Biochemist: The target is a YdhG-like domain-containing protein from unclassified Chloroflexota.

Target sequence: MNTHSITSGYSEEIRSLFDAARKRILDILPDCKEEWDFQAGLLGFCLADGYKGTIFTLMPAKGHVTFGFYNGGSLSDPHHLLEGTGKVHRHIKLRTVEQLNSAGFFHLLVTALDASKVRLGV

Starting nanobody, numbered sequentially: QVQLVESGGGSVQPGESLRLSCQASGRIFSILMMAWYRQAPGKQRELVARIFGDGYTGYGDSAWGRFTISRDNTRNTVYLQMTSLNVEDTAVYYCNGWITPDSDPDRIYNYWGRGTQVTVSS

Structural biologist: Every structure and change in binding here is computed, not measured.

Biochemist: With R50K/G53V, is binding to the target tightened or loosened?

Structural biologist: Greatly loosened, the predictions say. In the binder's CDR2, R50 starts with a salt bridge to target D114, while G53 only grazes target A103. The variant has no reliable pose. Lysine keeps the charge but may lack the reach, or valine may crowd the loop.

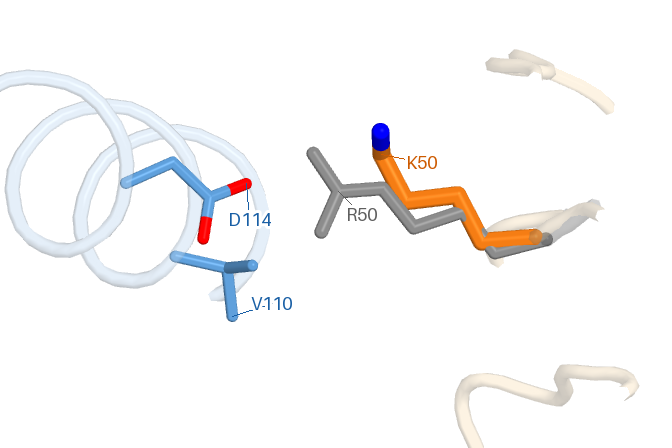
R50K on the earlier pose near target V110 and D114, with the old side chain gray, the new orange and the target blue. Throughout, dashed lines are the polar contacts of just the one model drawn; only those that persist from model to model count as bonds in the text.

Biochemist: Consider R50I/D54Y. Does it raise, lower, or preserve binding?

Structural biologist: It sharply lowers predicted binding, and no convincing complex forms. Isoleucine cannot make the salt bridge, and bulky tyrosine replaces CDR2's D54, which hydrogen-bonds to target H79 and H107. Either could be responsible.

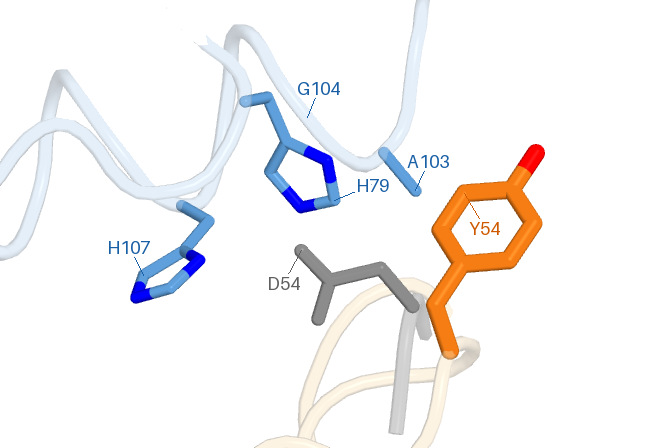
D54Y on the earlier pose near target H79 and H107.

Biochemist: Does the L32F/R50I variant lose affinity?

Structural biologist: Yes, predicted affinity falls steeply, with no dependable pose. CDR1's L32 rests against target F106, where a ring might fit badly, but the charge at binder position 50 is also gone.

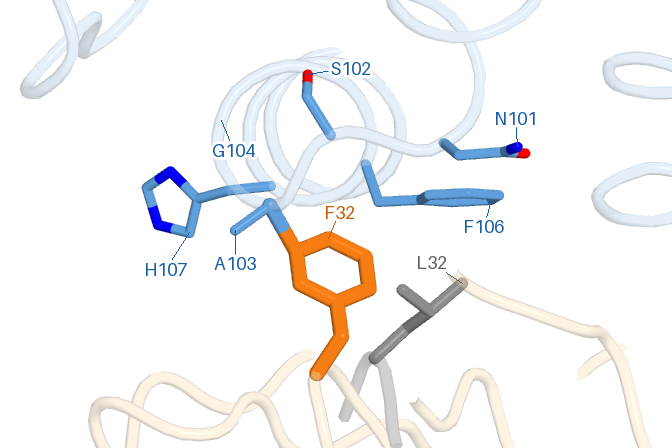
L32F near target F106 and H107.

Biochemist: Should R50N/R107T go into the affinity-maturation round?

Structural biologist: No; it seems to undermine binding severely, and the model cannot place the binder confidently. CDR3's R107 pairs with target D27 as R50 does with D114. Short, neutral replacements can form neither salt bridge.

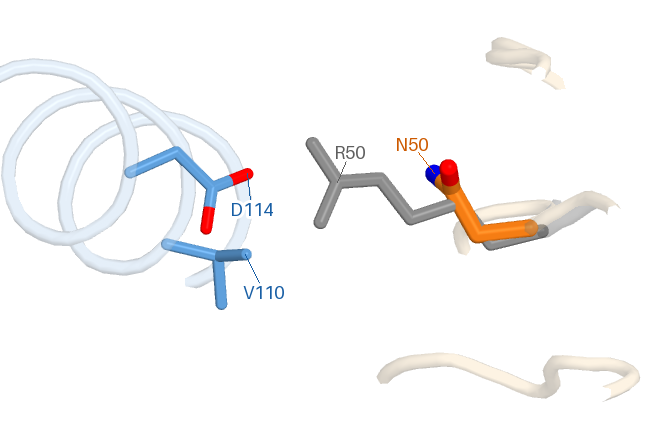
R50N on the earlier pose near target V110 and D114.

Biochemist: Would you expect L32N/D102P/D106T to help this binder engage the target?

Structural biologist: Yes, it should help, and it becomes the working design. Binder N32 still lies against target F106, and T106 keeps the backbone hydrogen bond to target R24. Position 102 makes no lasting contact either way, and binder F52 loses its packing on F106. The contacts don't explain the gain; proline may stiffen CDR3.

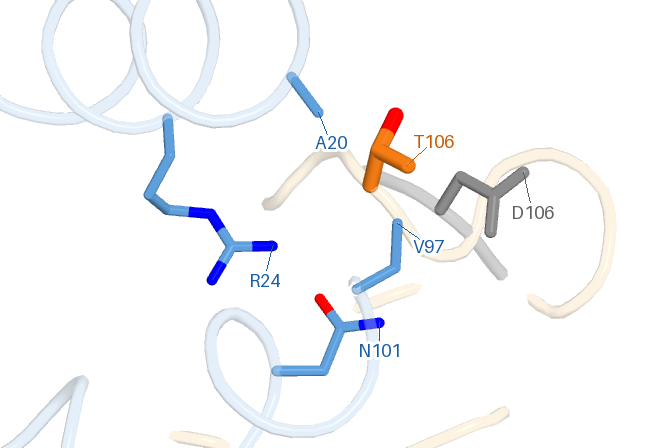
D106T near target A20, R24, V97 and N101.

Biochemist: With F52Y/D54N, is binding tightened or loosened?

Structural biologist: Loosened, by the look of the model, and the binder docks differently. CDR2's F52 packs on target H107 and V110; as tyrosine it lies against V110 and L113 and hydrogen-bonds to the I28 backbone. Binder N54 bonds to target D114 instead of the histidines. These new partners apparently compensate poorly.

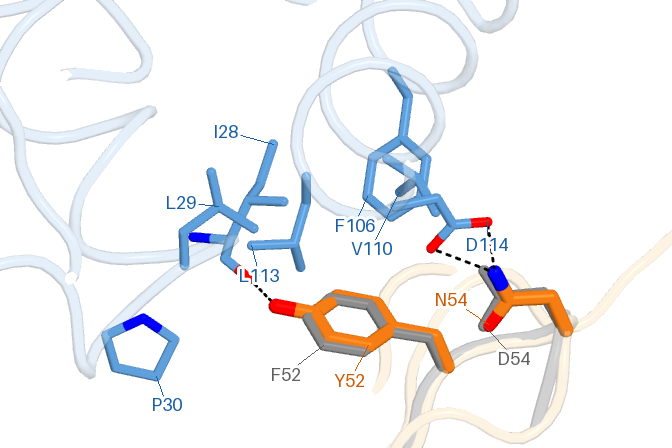
F52Y/D54N near target I28, V110, L113 and D114, with the old binder laid onto the new pose.

Biochemist: Consider N32F/M33I/D54T. What happens to binding?

Structural biologist: It is predicted to drop heavily, leaving no trustworthy pose. Binder N32 and M33 both touch target F106, and a ring beside a branched side chain may fit poorly there. Threonine also lacks the carboxylate that D54 offers the histidines.

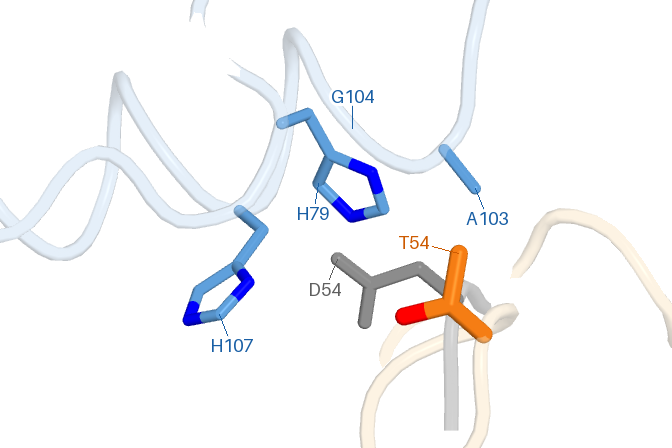
D54T on the earlier pose near target H79 and H107.

Biochemist: Does the I99V/P101Y variant lose affinity?

Structural biologist: No, it gains predicted affinity and is the new working design. Neither CDR3 position holds a steady target contact before or after. However, binder F52 regains target F106, and binder P105 adds a backbone hydrogen bond to target R24, suggesting an indirect effect through loop shape.

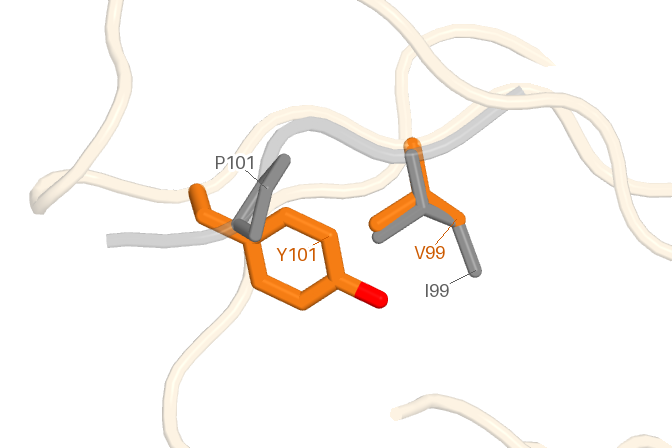
I99V/P101Y, with no target residue close enough to draw.

Biochemist: Should T100V/I108P go into the maturation round?

Structural biologist: No; modelled binding suffers badly. In CDR3, I108 packs on target R24, D27 and F106, and its backbone hydrogen-bonds to D27. Proline, which has no amide hydrogen, keeps only F106. V100 loses threonine's faint touch on target R24 and N101. Contacts also rearrange elsewhere, including a new bond from binder Y37 to target D114, evidently without compensating.

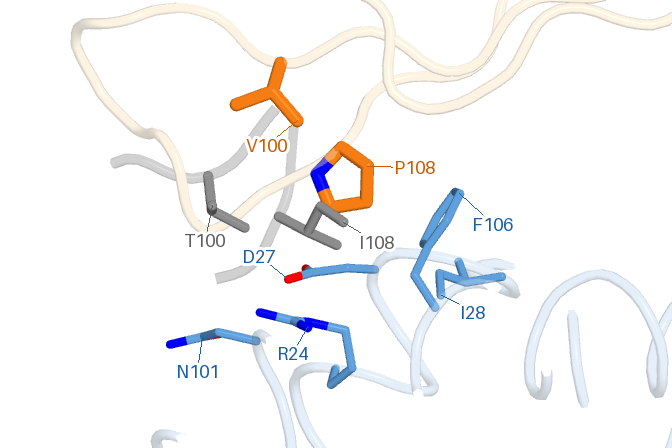
T100V/I108P near target R24, D27, N101 and F106.

Biochemist: Would you expect N32Y/D54Q to help engagement?

Structural biologist: No, it should hinder it greatly; no credible pose emerges. Tyrosine brings bulk beside target F106, and glutamine is longer than D54 and uncharged, so it may miss the target histidines. Their effects cannot be separated.

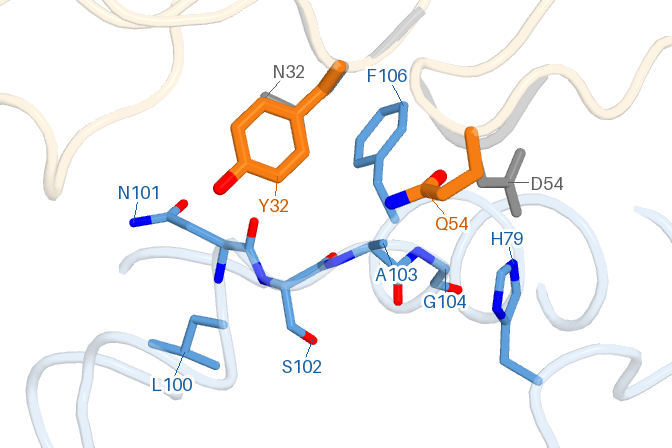
N32Y/D54Q on the earlier pose near target H79 and F106.

Biochemist: With R50P/T100M/R107A, is binding tightened or loosened?

Structural biologist: Much loosened in the prediction, with a different docking arrangement. Both salt bridges vanish, and A107 also gives up arginine's packing on target K23 and D27. Binder P50 now meets target F106, and M100 meets I28. The arginines may help set the binder's orientation.

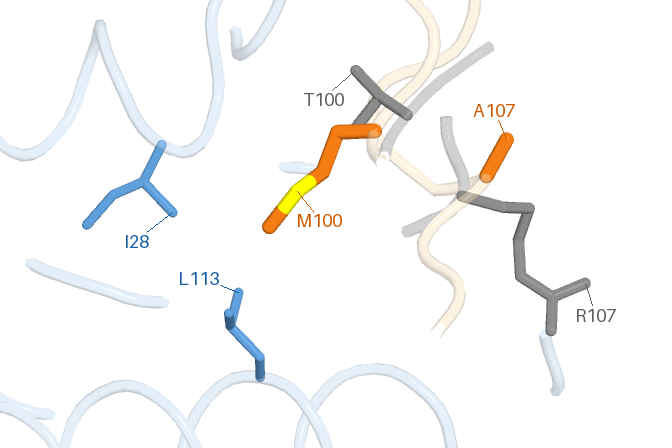
R107A/T100M near target I28 and L113, with the old binder laid onto the new pose.

Biochemist: Consider S30N/Y56F. Does it raise, lower, or preserve binding?

Structural biologist: It raises predicted binding, so both mutations join the working design. CDR1 position 30 stays without a stable contact. In CDR2, F56 packs on target P78 and H107 just as tyrosine does, so the hydroxyl looks dispensable. Binder I108 also picks up target I28, though neither mutation can be credited alone.

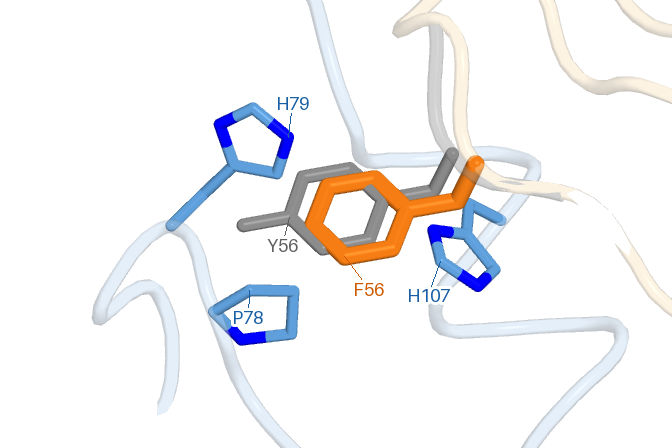
Y56F near target P78, H79 and H107.

Biochemist: Does the D54W/I108E variant lose affinity?

Structural biologist: Yes, the computed loss is large, and the pose is uncertain. Tryptophan is probably too big for D54's place by the target histidines. Glutamate would put a negative charge beside target D27, where isoleucine also covers the nonpolar I28 and F106.

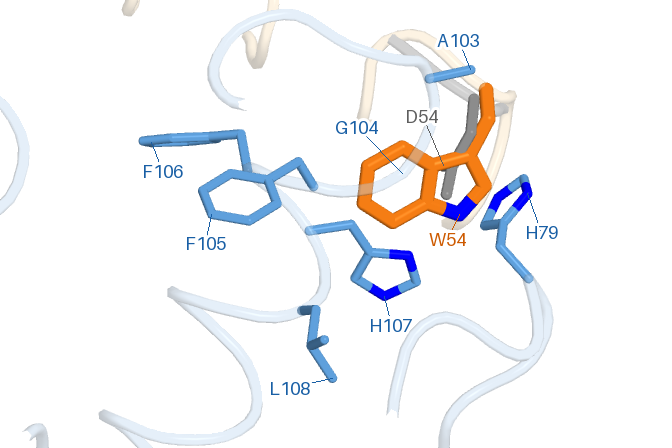
D54W on the earlier pose near target H79 and H107.

Biochemist: Should D54Y/T100E go into the maturation round?

Structural biologist: No; it appears to damage binding severely, with no settled pose. Binder T100 only brushes target R24 and N101, so I suspect the loss of D54's hydrogen bonds, although the charge added to CDR3 could contribute.

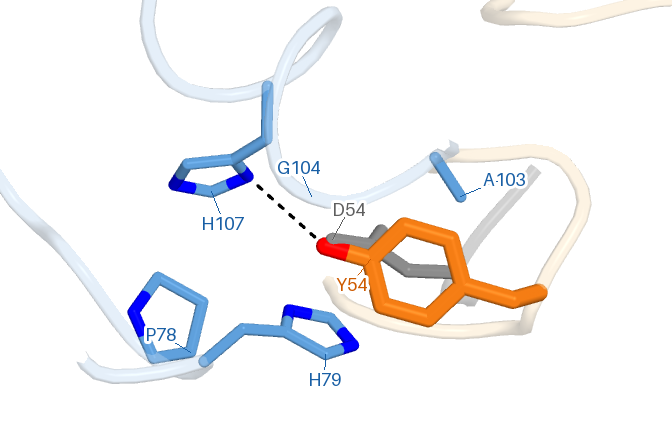
D54Y near target P78, H79 and H107.

Biochemist: Would you expect T100M/I108L to help engagement?

Structural biologist: No, it should hinder it substantially. Binder M100 now packs on target N101. L108 keeps target R24, F106 and the backbone bond to D27, but stops packing on D27 and I28. Over in CDR2, D54 lets go of target H107, despite new contacts elsewhere. Small changes in CDR3 shape may therefore disturb the whole interface.

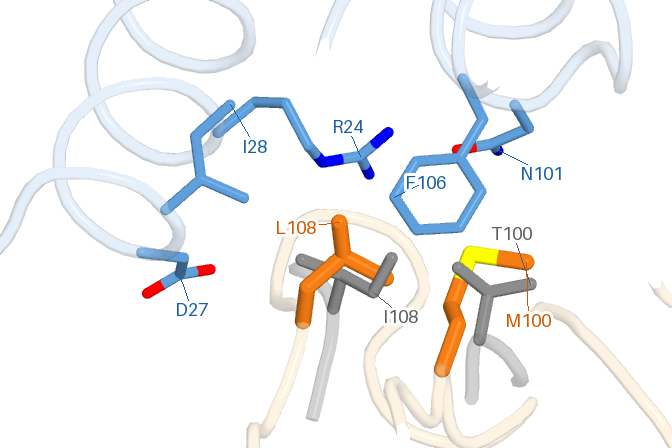
T100M/I108L near target R24, D27, I28, N101 and F106.

Biochemist: With F56Y/W98F/T106G, is binding tightened or loosened?

Structural biologist: Markedly loosened, according to the model. CDR3's W98 spans target D27, I28 and F106, and the smaller phenylalanine misses D27. Glycine gives up T106's packing on target A20 and may make the loop floppier. Binder Y56 retains the same partners, so the CDR3 mutations are the likelier cause.

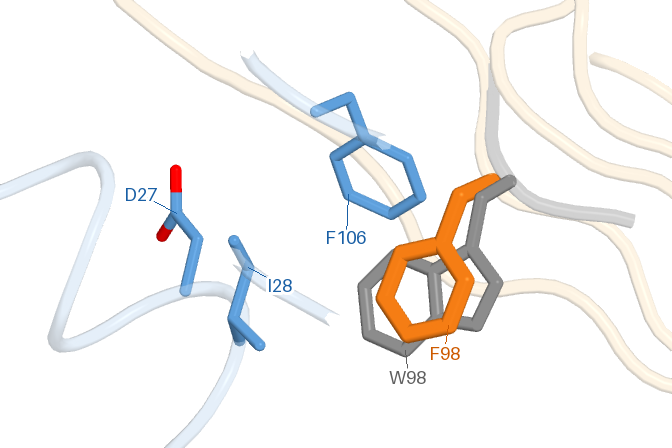
W98F near target D27, I28 and F106.

Biochemist: Consider D54G/F56V. What happens to binding?

Structural biologist: The predicted fall is large. Neither smaller residue keeps a steady contact, so their hold on target P78, H79 and H107 disappears. The pose shifts, and binder I108 leaves target I28. This part of CDR2 seems to need side chains that reach the target.

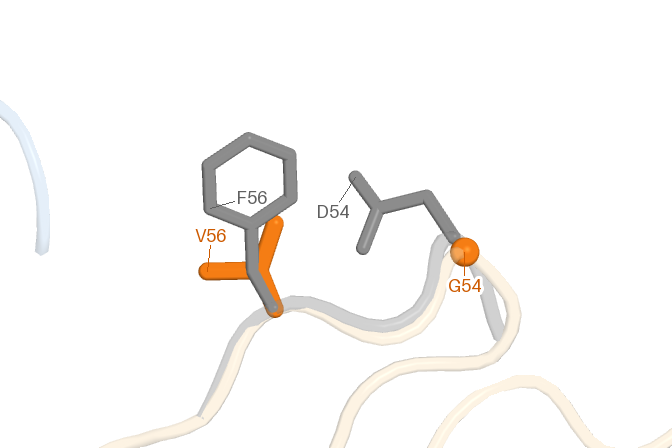
D54G/F56V with the old binder laid onto the new pose and no target residue close enough to draw.

Biochemist: Which design comes out best overall?

Structural biologist: The one carrying S30N/L32N/Y56F/I99V/P101Y/D102P/D106T. It is predicted to bind far better than the starting nanobody, with a confidently modelled interface.

Final sequence: QVQLVESGGGSVQPGESLRLSCQASGRIFNINMMAWYRQAPGKQRELVARIFGDGFTGYGDSAWGRFTISRDNTRNTVYLQMTSLNVEDTAVYYCNGWVTYPSDPTRIYNYWGRGTQVTVSS

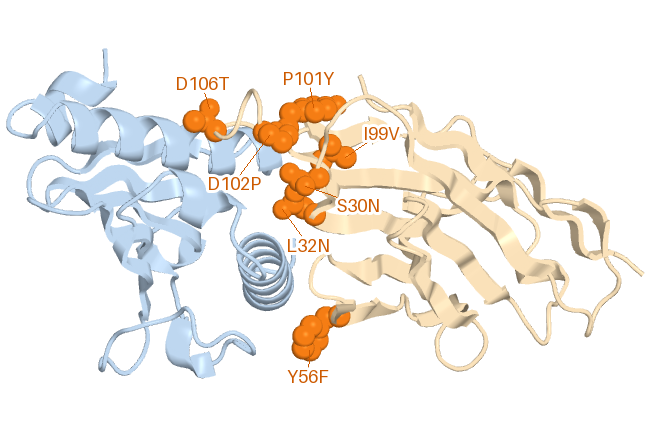
The final complex, with the target pale blue, the binder pale orange and side chains that differ from the start as orange spheres.

Biochemist: So what does this target want from a binder?

Structural biologist: The predictions favor nonpolar packing flanked by polar anchors. Binder N32, M33, F52, W98 and I108 surround target F106, with the large W98 and branched I108 also covering D27 and I28. Arginines at binder positions 50 and 107 pair with target D114 and D27. A small acidic residue at 54 suits target H79 and H107, and an aromatic ring at 56 suits P78 and H107. The backbone of binder P105 bonds to target R24 and N101, while T106 rests on A20.

The predicted gains come from variants that leave those anchors intact and alter peripheral or non-contacting positions. Every variant that replaces R50, D54, W98, T100, R107 or I108, or puts a ring at binder position 32, fares worse. The mutations always come in combination, so individual blame is uncertain, but the predictions favor avoiding those changes, even seemingly conservative ones.